# Reading a nanobody interface on arsenate reductase

A histidine sits on an exposed helix of our target, arsenate reductase from Noviherbaspirillum sp. Root189. Its ring can both pack against neighbors and form hydrogen bonds, and the starting design, a 118-residue nanobody, gathers several side chains around it. All structures and outcomes here are computed, and none has been checked by experiment.

Target sequence: MTITIYHNRRCSKSHEALERVTHFASLHHQEVNVVDYLDTPLNFTQLQALQRQLGVSARDLVRANEEEYMTLRLDQADEHALLQALAATPKLLQRPIVVVDEKAIIARPPELLDTFLSAS

Starting nanobody: QVQLVESGGGLVQAGGSLRLSCVVSGSNFRNAYLGWYRQAPGKQRELVAAIFSSGDTSYVDSVKGRFTISKDNAKKTVYLQMNSLKPEDTADYFCNLHDIVSGSPPVWGQGTQVTVSS

The predicted pose of the binder on its target:
């Protein structure tokens, strides 16, 4: 089983989530795929798949506190436009996100991973 | 380079207490994942307790309520307070540090022996 984490190196919640994923993977002899989504951005198709795995709206994937949220008028955008904005402007992506098989979670707070990883 | 030195092991009667210390040098101690592991003769090394960079802790069920992991950032030292010790706690105890964000491999100490007599 491979655990994938989408993280931002400058985010404290991403750091703690990475520690928890690495801790779990070490205990269970599983591989970890670490993705810095600013370096390796997700395209539109990948974001759609991630949204399905998370089971959330596109709006839940977008960080409303980024300047681009307002300058791109994302408060008024529909689902398709939000995913397009995420593909074009990766810094808008909510993080950290952890994926195991067909399930995913936004690990905010990172403690949510304790249950998520055990149930996977 | 990063070095970990454990101390505080020894022989103790069942029901007794010991405090293990692990002094760390050459690392970004404050932001590291730190753990105590143990290995009994003929068994695999297993996690006992961990302290995350956030300060949150994790324990295996067999030691919950008896063992406490803590750290002192100023002294770059991680501790394991072991109370209500049982003969099955007998093992070599190892300190572990992992600076995950740096991508560096985990670092292990040389270990300290704990023997709990009945």
């Amino acid at each position: 089983m491979t655990i994938t984490i989408y993280h931002n190196r400058r985010c404290s919640k991403s750091h703690e989530a990475l520690e928890r994923v690495t801790h779990f993977a070490s205990l269970h002899h599983q591989e970890v795929n670490v993705v810095d989504y600013l370096d390796t951005p997700l395209n539109f198709t990948q974001l759609q798949a991630l949204q399905r795995q998370l089971g959330v709206s596109a709006r839940d994937l977008v960080r409303a506190n980024e300047e681009e949220y307002m300058t791109l008028r994302l408060d008024q955008a529909d689902e398709h436009a939000l995913l397009q904005a995420l593909a074009a402007t990766p810094k808008l992506l909510q993080r950290p996100i952890v994926v195991v098989d067909e399930k995913a979670i936004i690990a905010r707070p990172p403690e949510l991973l304790d249950t998520f990883l055990s149930a996977s | 380079q990063v070095q970990l030195v454990e101390s505080g092991g020894g022989l103790v009667q069942a029901g007794g207490s010991l405090r293990l210390s692990c002094v760390v040098s050459g690392s970004n101690f404050r932001n590291a994942y730190l753990g105590w592991y143990r290995q009994a003769p003929g068994k695999q090394r297993e996690l006992v307790a961990a302290i995350f960079s956030s300060g949150d802790t994790s324990y295996v069920d067999s030691v919950k309520g008896r063992f406490t992991i803590s750290k002192d950032n100023a002294k770059k030292t991680v501790y394991l307070q072991m109370n209500s010790l049982k003969p099955e706690d007998t093992a070599d105890y190892f300190c572990n540090l992992h600076d995950i964000v740096s991508g560096s491999p985990p670092v292990w100490g040389q270990g300290t022996q704990v023997t709990v007599s009945s």

Numbering runs sequentially along each chain and follows no antibody scheme. The histidine is the target's H23, in a helical stretch that also presents H15, L18, E19, R20, T22, S26 and L27. At the start, the binder's Y33, F52 and framework L47 pack on H23, while I100 and V101 of CDR3 lie toward L18 and H15.

Each trial makes one substitution in the template, meaning the best design so far, and is judged against it.

## 1. V101I

For V101I, the predicted outcome is essentially no change in affinity. The binder's V101, in CDR3, packs on the target's H15 and hydrogen-bonds through its backbone to R9. Isoleucine keeps the packing but loses that bond, and the binder's S53 loses its bond to H15. Neither bond appears decisive here. The template keeps valine.

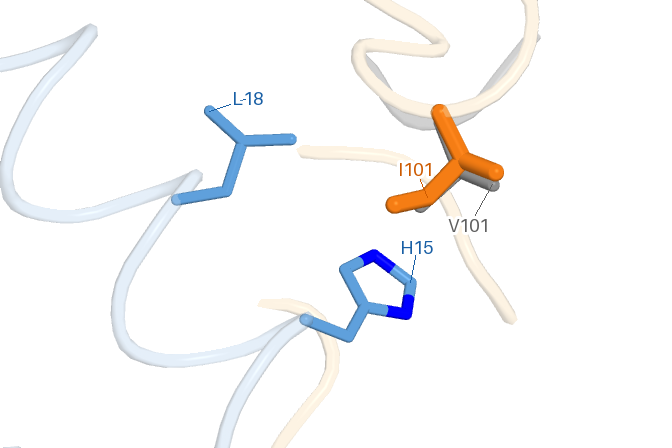
V101I beside the target's H15 and L18, with the old side chain gray, the new one orange and target residues blue. In every panel, a dashed line is a polar contact in that particular model; the text follows the consensus of the predictions, so the two can differ.

## 2. F52N

There is reason to expect that F52N makes binding much weaker. In CDR2, F52 lays its ring against the target's E19, R20 and H23. With the small, polar asparagine, no reliable binding arrangement is found, which suggests that the broad nonpolar surface matters.

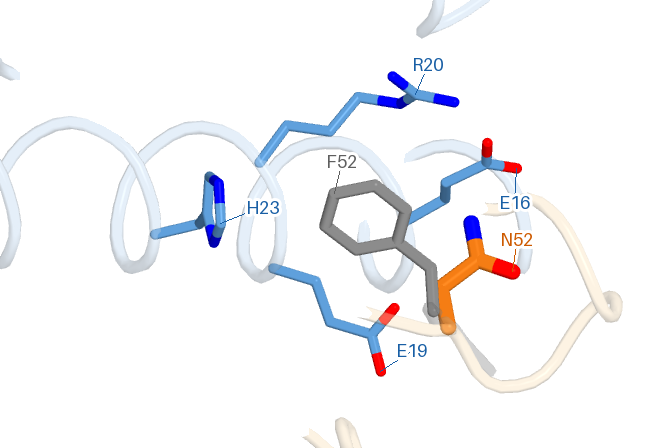
F52N laid onto the template's pose, with the target's E16, E19, R20 and H23.

## 3. Y33E

With the template as the baseline, Y33E sharply lowers predicted affinity. The binder's Y33, in CDR1, packs on the target's E19 and H23 and hydrogen-bonds to H23. Glutamate leaves the complex without a dependable pose. It removes the ring and would put a negative charge near E19, and either change could be responsible.

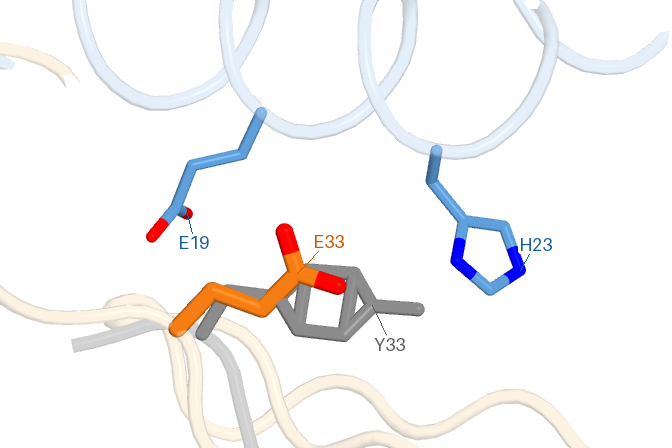
Y33E with the target's E19 and H23.

## 4. Y33R

If Y33R is made, binding is likely to be far poorer. Arginine could in principle pair with the target's E19 and donate a hydrogen bond to H23, yet the nanobody cannot be placed with confidence. Since both charges fare badly, the missing ring is the simpler explanation.

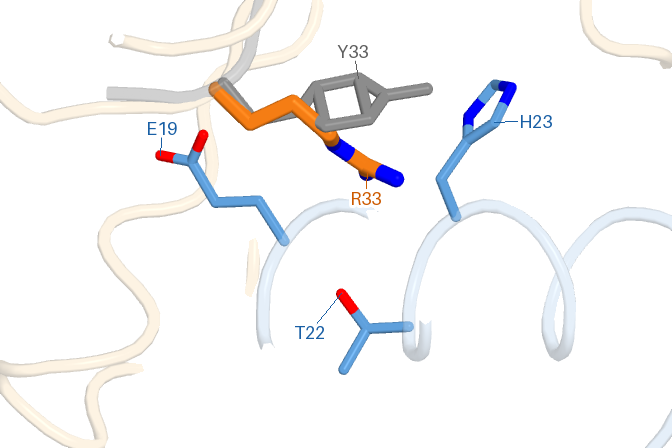
Y33R with the target's E19, T22 and H23.

## 5. F52H

Checked in silico, F52H looks like a major downgrade. Histidine retains a ring, but one smaller and more polar than the phenyl that covers the target's E19, R20 and H23. No trustworthy pose emerges, so aromaticity alone seems insufficient.

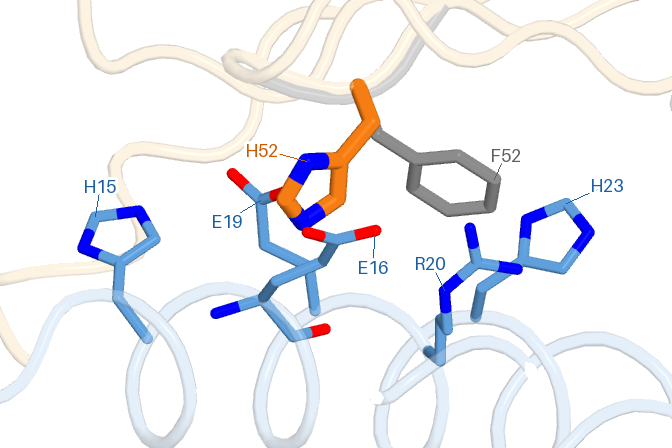
F52H laid onto the template's pose, with the target's H15, E16, E19, R20 and H23.

## 6. S58L

For S58L, the predicted outcome is a large loss of affinity. The binder's S58, in CDR2, only grazes the target's H23, yet with leucine the docking becomes uncertain. So light a contact does not explain the loss, though a bulkier side chain may crowd the histidine.

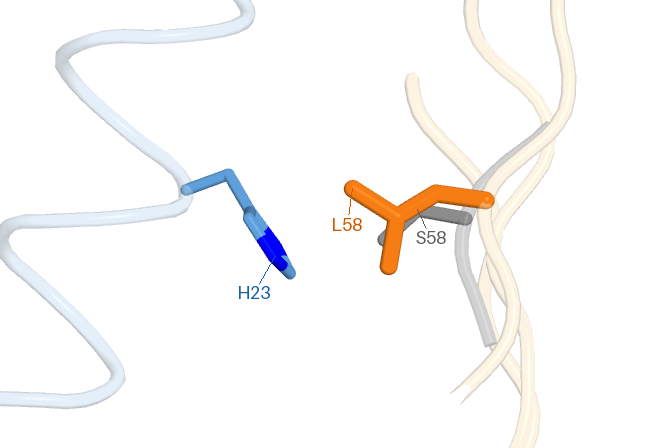
S58L with the target's H23.

## 7. I100L

We can expect I100L to make binding stronger. Both isomers pack on the target's L18, E19 and T22, but the surrounding contacts change. The binder's Y33 trades packing on E19 for T22, and H98 now packs on T22 too. The binder's D56 loses a salt bridge with the target's R20, along with an unfavorable approach to E111.

Leucine branches farther from the backbone than isoleucine, which may let CDR3 settle more comfortably against the helix. I100L enters the template.

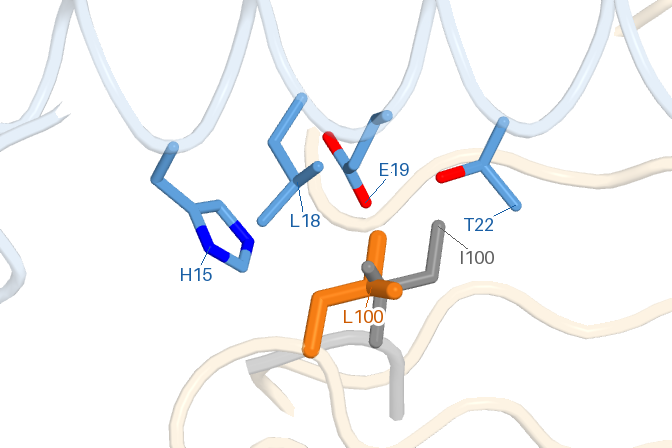
I100L with the target's H15, L18, E19 and T22.

## 8. Y33F

Relative to the new template, Y33F greatly lowers predicted affinity. Tyrosine here packs on the target's T22 and H23 and hydrogen-bonds to H23. Phenylalanine lacks only the hydroxyl, yet yields no convincing pose. We can infer that position 33 needs a hydrogen-bonding group as well as a ring.

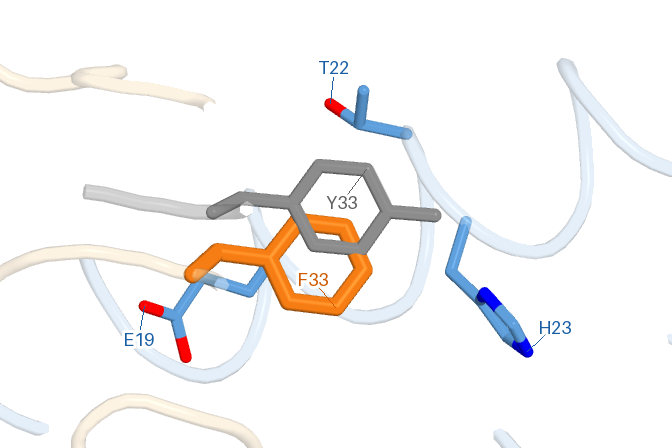
Y33F with the target's E19, T22 and H23.

## 9. F52Y

With F52Y, binding is likely to be poorer. Tyrosine packs on the target's E19 and H23 just as phenylalanine now does, so the contacts offer no clear reason. The added hydroxyl finds no hydrogen-bond partner on the target and may be costly to shield from water.

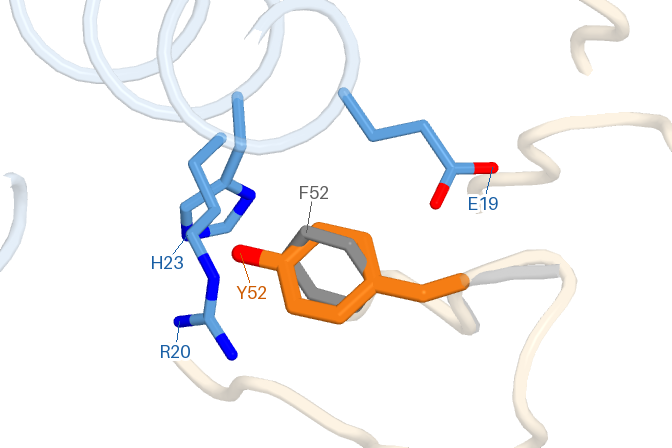
F52Y with the target's E19, R20 and H23.

## 10. F52V

In the computed comparison, F52V looks like a severe downgrade. Valine is nonpolar but probably too short to span the target's E19 and H23, and no secure pose is found. Taken together, the variants at 52 suggest a need for both size and nonpolar character.

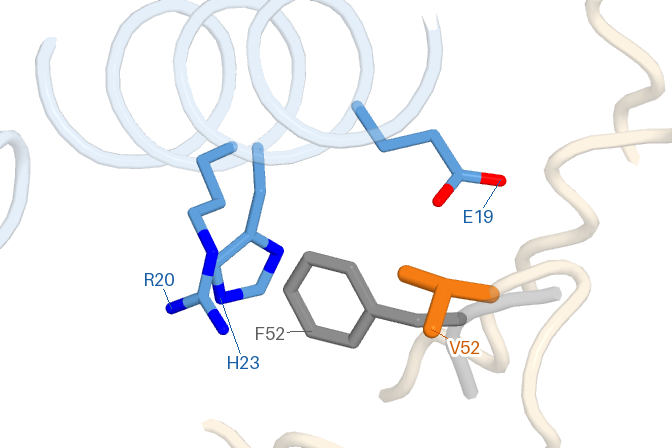
F52V with the target's E19, R20 and H23.

## 11. Y33W

For Y33W, the predicted outcome is a large gain of affinity. Tryptophan preserves the packing on the target's T22 and H23 and the hydrogen bond to H23, while extending its cover to E19 and S26. Elsewhere, the backbones of the binder's L100 and V101 gain hydrogen bonds to the target's strand residue H7, and S53 loses its bond to H15.

The indole offers a wider face together with an NH donor, which fits the requirement inferred from Y33F. Y33W joins I100L in the template.

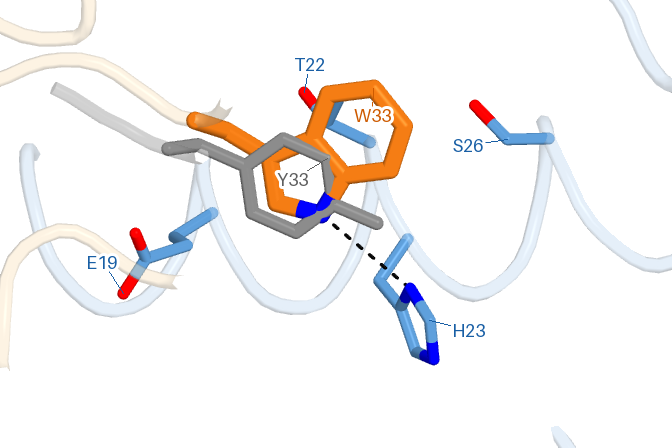
Y33W with the target's E19, T22, H23 and S26.

## 12. H98R

There are grounds to expect that H98R strengthens binding. The binder's H98, in CDR3, only packs on the target's T22. Arginine keeps that packing and adds a hydrogen bond to the same residue. A long side chain with a polar tip plausibly suits threonine, which presents both a methyl and a hydroxyl. H98R is carried forward.

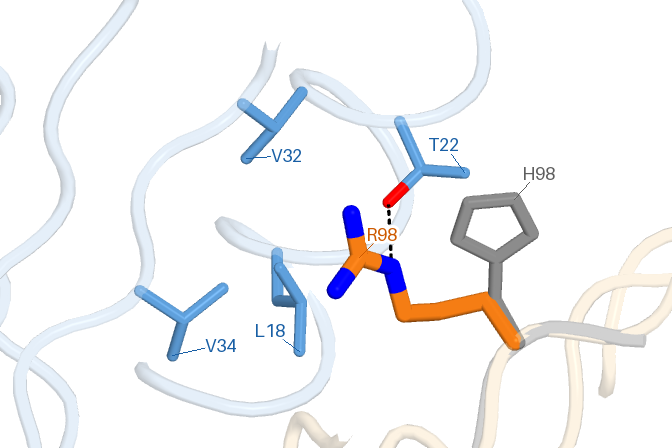
H98R with the target's L18, T22, V32 and V34.

## 13. R98Q

Against this template, R98Q lowers predicted affinity steeply. The shorter glutamine merely brushes the target's T22 and S26, giving up arginine's packing and hydrogen bond. The binder's W33 also loses its packing on E19 and T22, and L100 gains packing on T22 but loses its backbone bond to H7. Position 98 thus seems to help seat its neighbors.

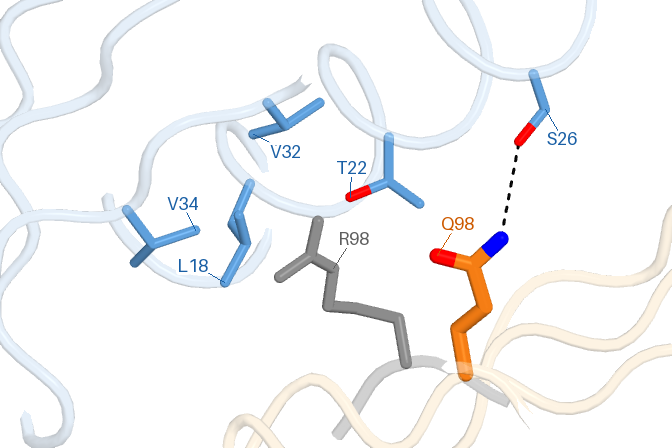
R98Q with the target's L18, T22, S26, V32 and V34.

## 14. A32K

If A32K is made, binding is likely to be much poorer. The binder's A32, in CDR1, has only a marginal contact with the target's E19, and lysine produces no credible complex. The contacts leave this unexplained, although a long, charged side chain might disturb the loop that carries W33.

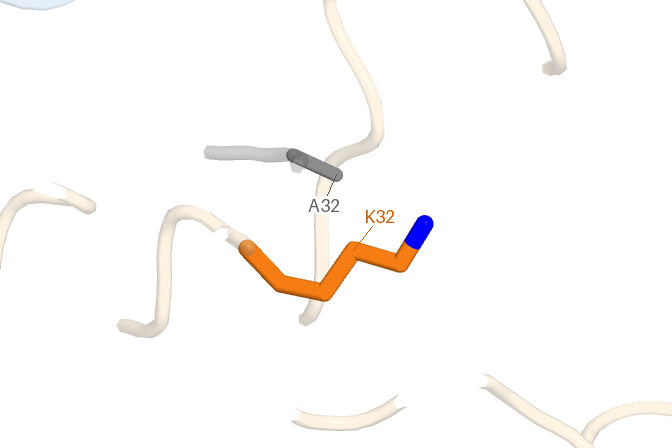
A32K, with no target residue close enough to be drawn.

## 15. R98Y

Modelled on the template, R98Y looks like a downgrade. Tyrosine still packs on the target's T22 but does not hydrogen-bond to it, and new packing between the binder's Y37 and the target's S26 does not compensate. Histidine and tyrosine, which only pack, both trail arginine, pointing to the value of its bond or perhaps its charge.

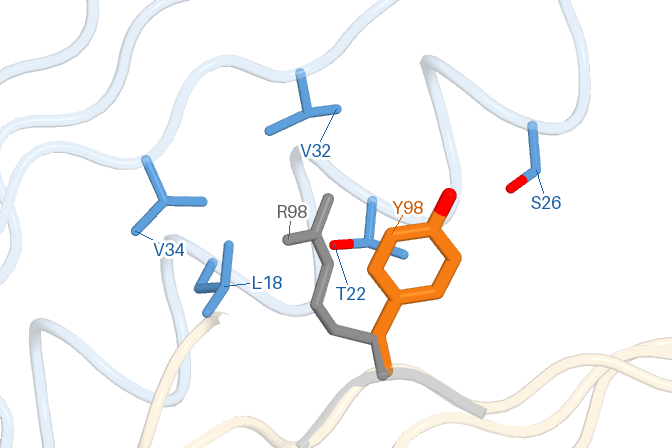
R98Y with the target's L18, T22, S26, V32 and V34.

## 16. W33L

For W33L, the predicted outcome is a heavy loss of affinity. Leucine packs only on the target's T22, surrendering E19, S26 and all contact with H23, and the pose shifts. The binder's N31, L47 and F52 pick up contacts with H15, H23 and R20, respectively, but its Q44 lets go of H29 and R98 loses the bond to T22. Tryptophan apparently helps set the orientation of the whole nanobody.

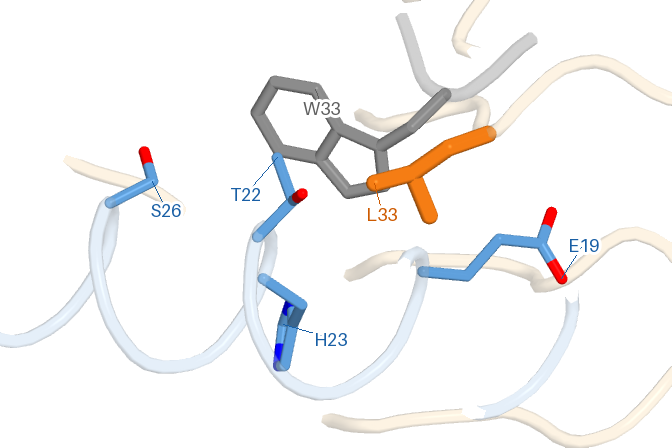
W33L with the target's E19, T22, H23 and S26.

## 17. L100M

We can expect L100M to make binding much weaker. Methionine retains the backbone bond to the target's H7 and the packing on L18 and E19, but no longer packs on H15, a contact taken up by the binder's V101. This small change hardly accounts for so large an effect. Leucine may simply fit more snugly than either flexible methionine or β-branched isoleucine.

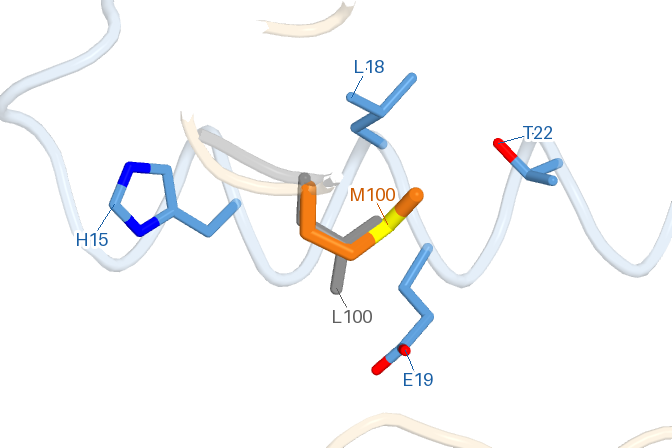
L100M with the target's H15, L18, E19 and T22.

## 18. W33R

Compared with the template, W33R cuts predicted affinity drastically. The indole's packing from the target's E19 to S26 and its bond to H23 give way to no well-defined pose. As in trial 4, a donor on a flexible, charged chain seems unable to replace a donor on an aromatic ring.

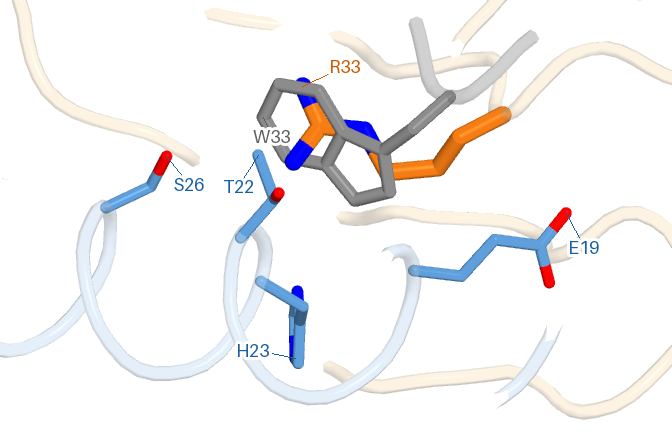
W33R with the target's E19, T22, H23 and S26.

## 19. S53K

With S53K, binding is likely to be comparable. The binder's S53, in CDR2, hydrogen-bonds to the target's E19 through both backbone and side chain. Lysine keeps only the backbone bond and forms no salt bridge, despite the opposite charges. The backbone may therefore be the more important contributor. The template keeps serine.

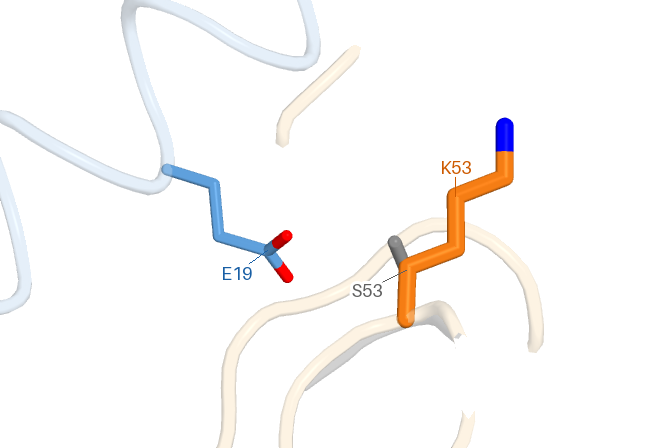
S53K with the target's E19.

## What this target asks of a binder

The best design overall carries Y33W/H98R/I100L and is predicted to bind far better than the starting nanobody, with a confidently modelled interface.

Final nanobody: QVQLVESGGGLVQAGGSLRLSCVVSGSNFRNAWLGWYRQAPGKQRELVAAIFSSGDTSYVDSVKGRFTISKDNAKKTVYLQMNSLKPEDTADYFCNLRDLVSGSPPVWGQGTQVTVSS

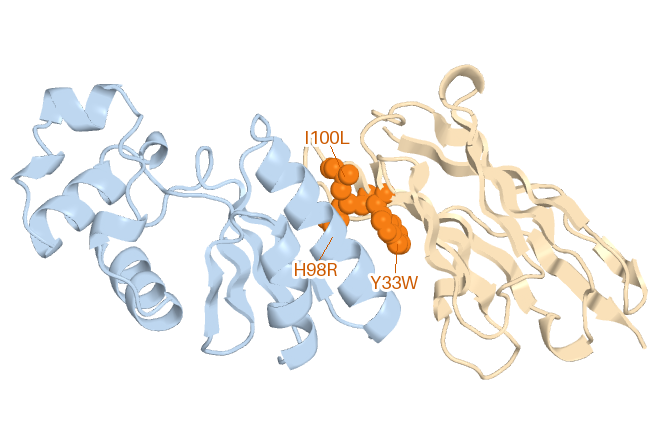
The final complex, with the target pale blue, the binder pale orange and the side chains that differ from the start as orange spheres.

The predictions favor a binder that covers the target's helix around E19, T22 and H23 with closely fitted side chains. Binder position 33 does best with a broad aromatic ring that can also hydrogen-bond to H23, tryptophan ahead of tyrosine. Position 52 favors phenylalanine, a large nonpolar ring lying on E19 and H23. In CDR3, position 98 favors arginine, which both packs on and bonds to T22. Position 100 favors leucine against H15, L18 and E19, with the neighboring backbone bonded to H7.

Around this core in the final model, the binder's S53 bonds to E19 and S58 to H23, while framework residues Y37, L47 and Q44 meet the target's S26, L27 and H29. Those framework positions remain untested. Positions 53 and 101 each tolerate the one alternative tried, without predicted gain.

The predictions argue against charged, aliphatic or purely nonpolar side chains at 33, smaller or more polar ones at 52, glutamine or tyrosine at 98, and methionine at 100. They also discourage adding bulk at 32 and 58, even though these residues scarcely touch the target when tested. Above all, they favor packing combined with well-placed hydrogen bonds, and none of the positive charges tried at 32, 33 or 53, near the target's E19, improves predicted binding.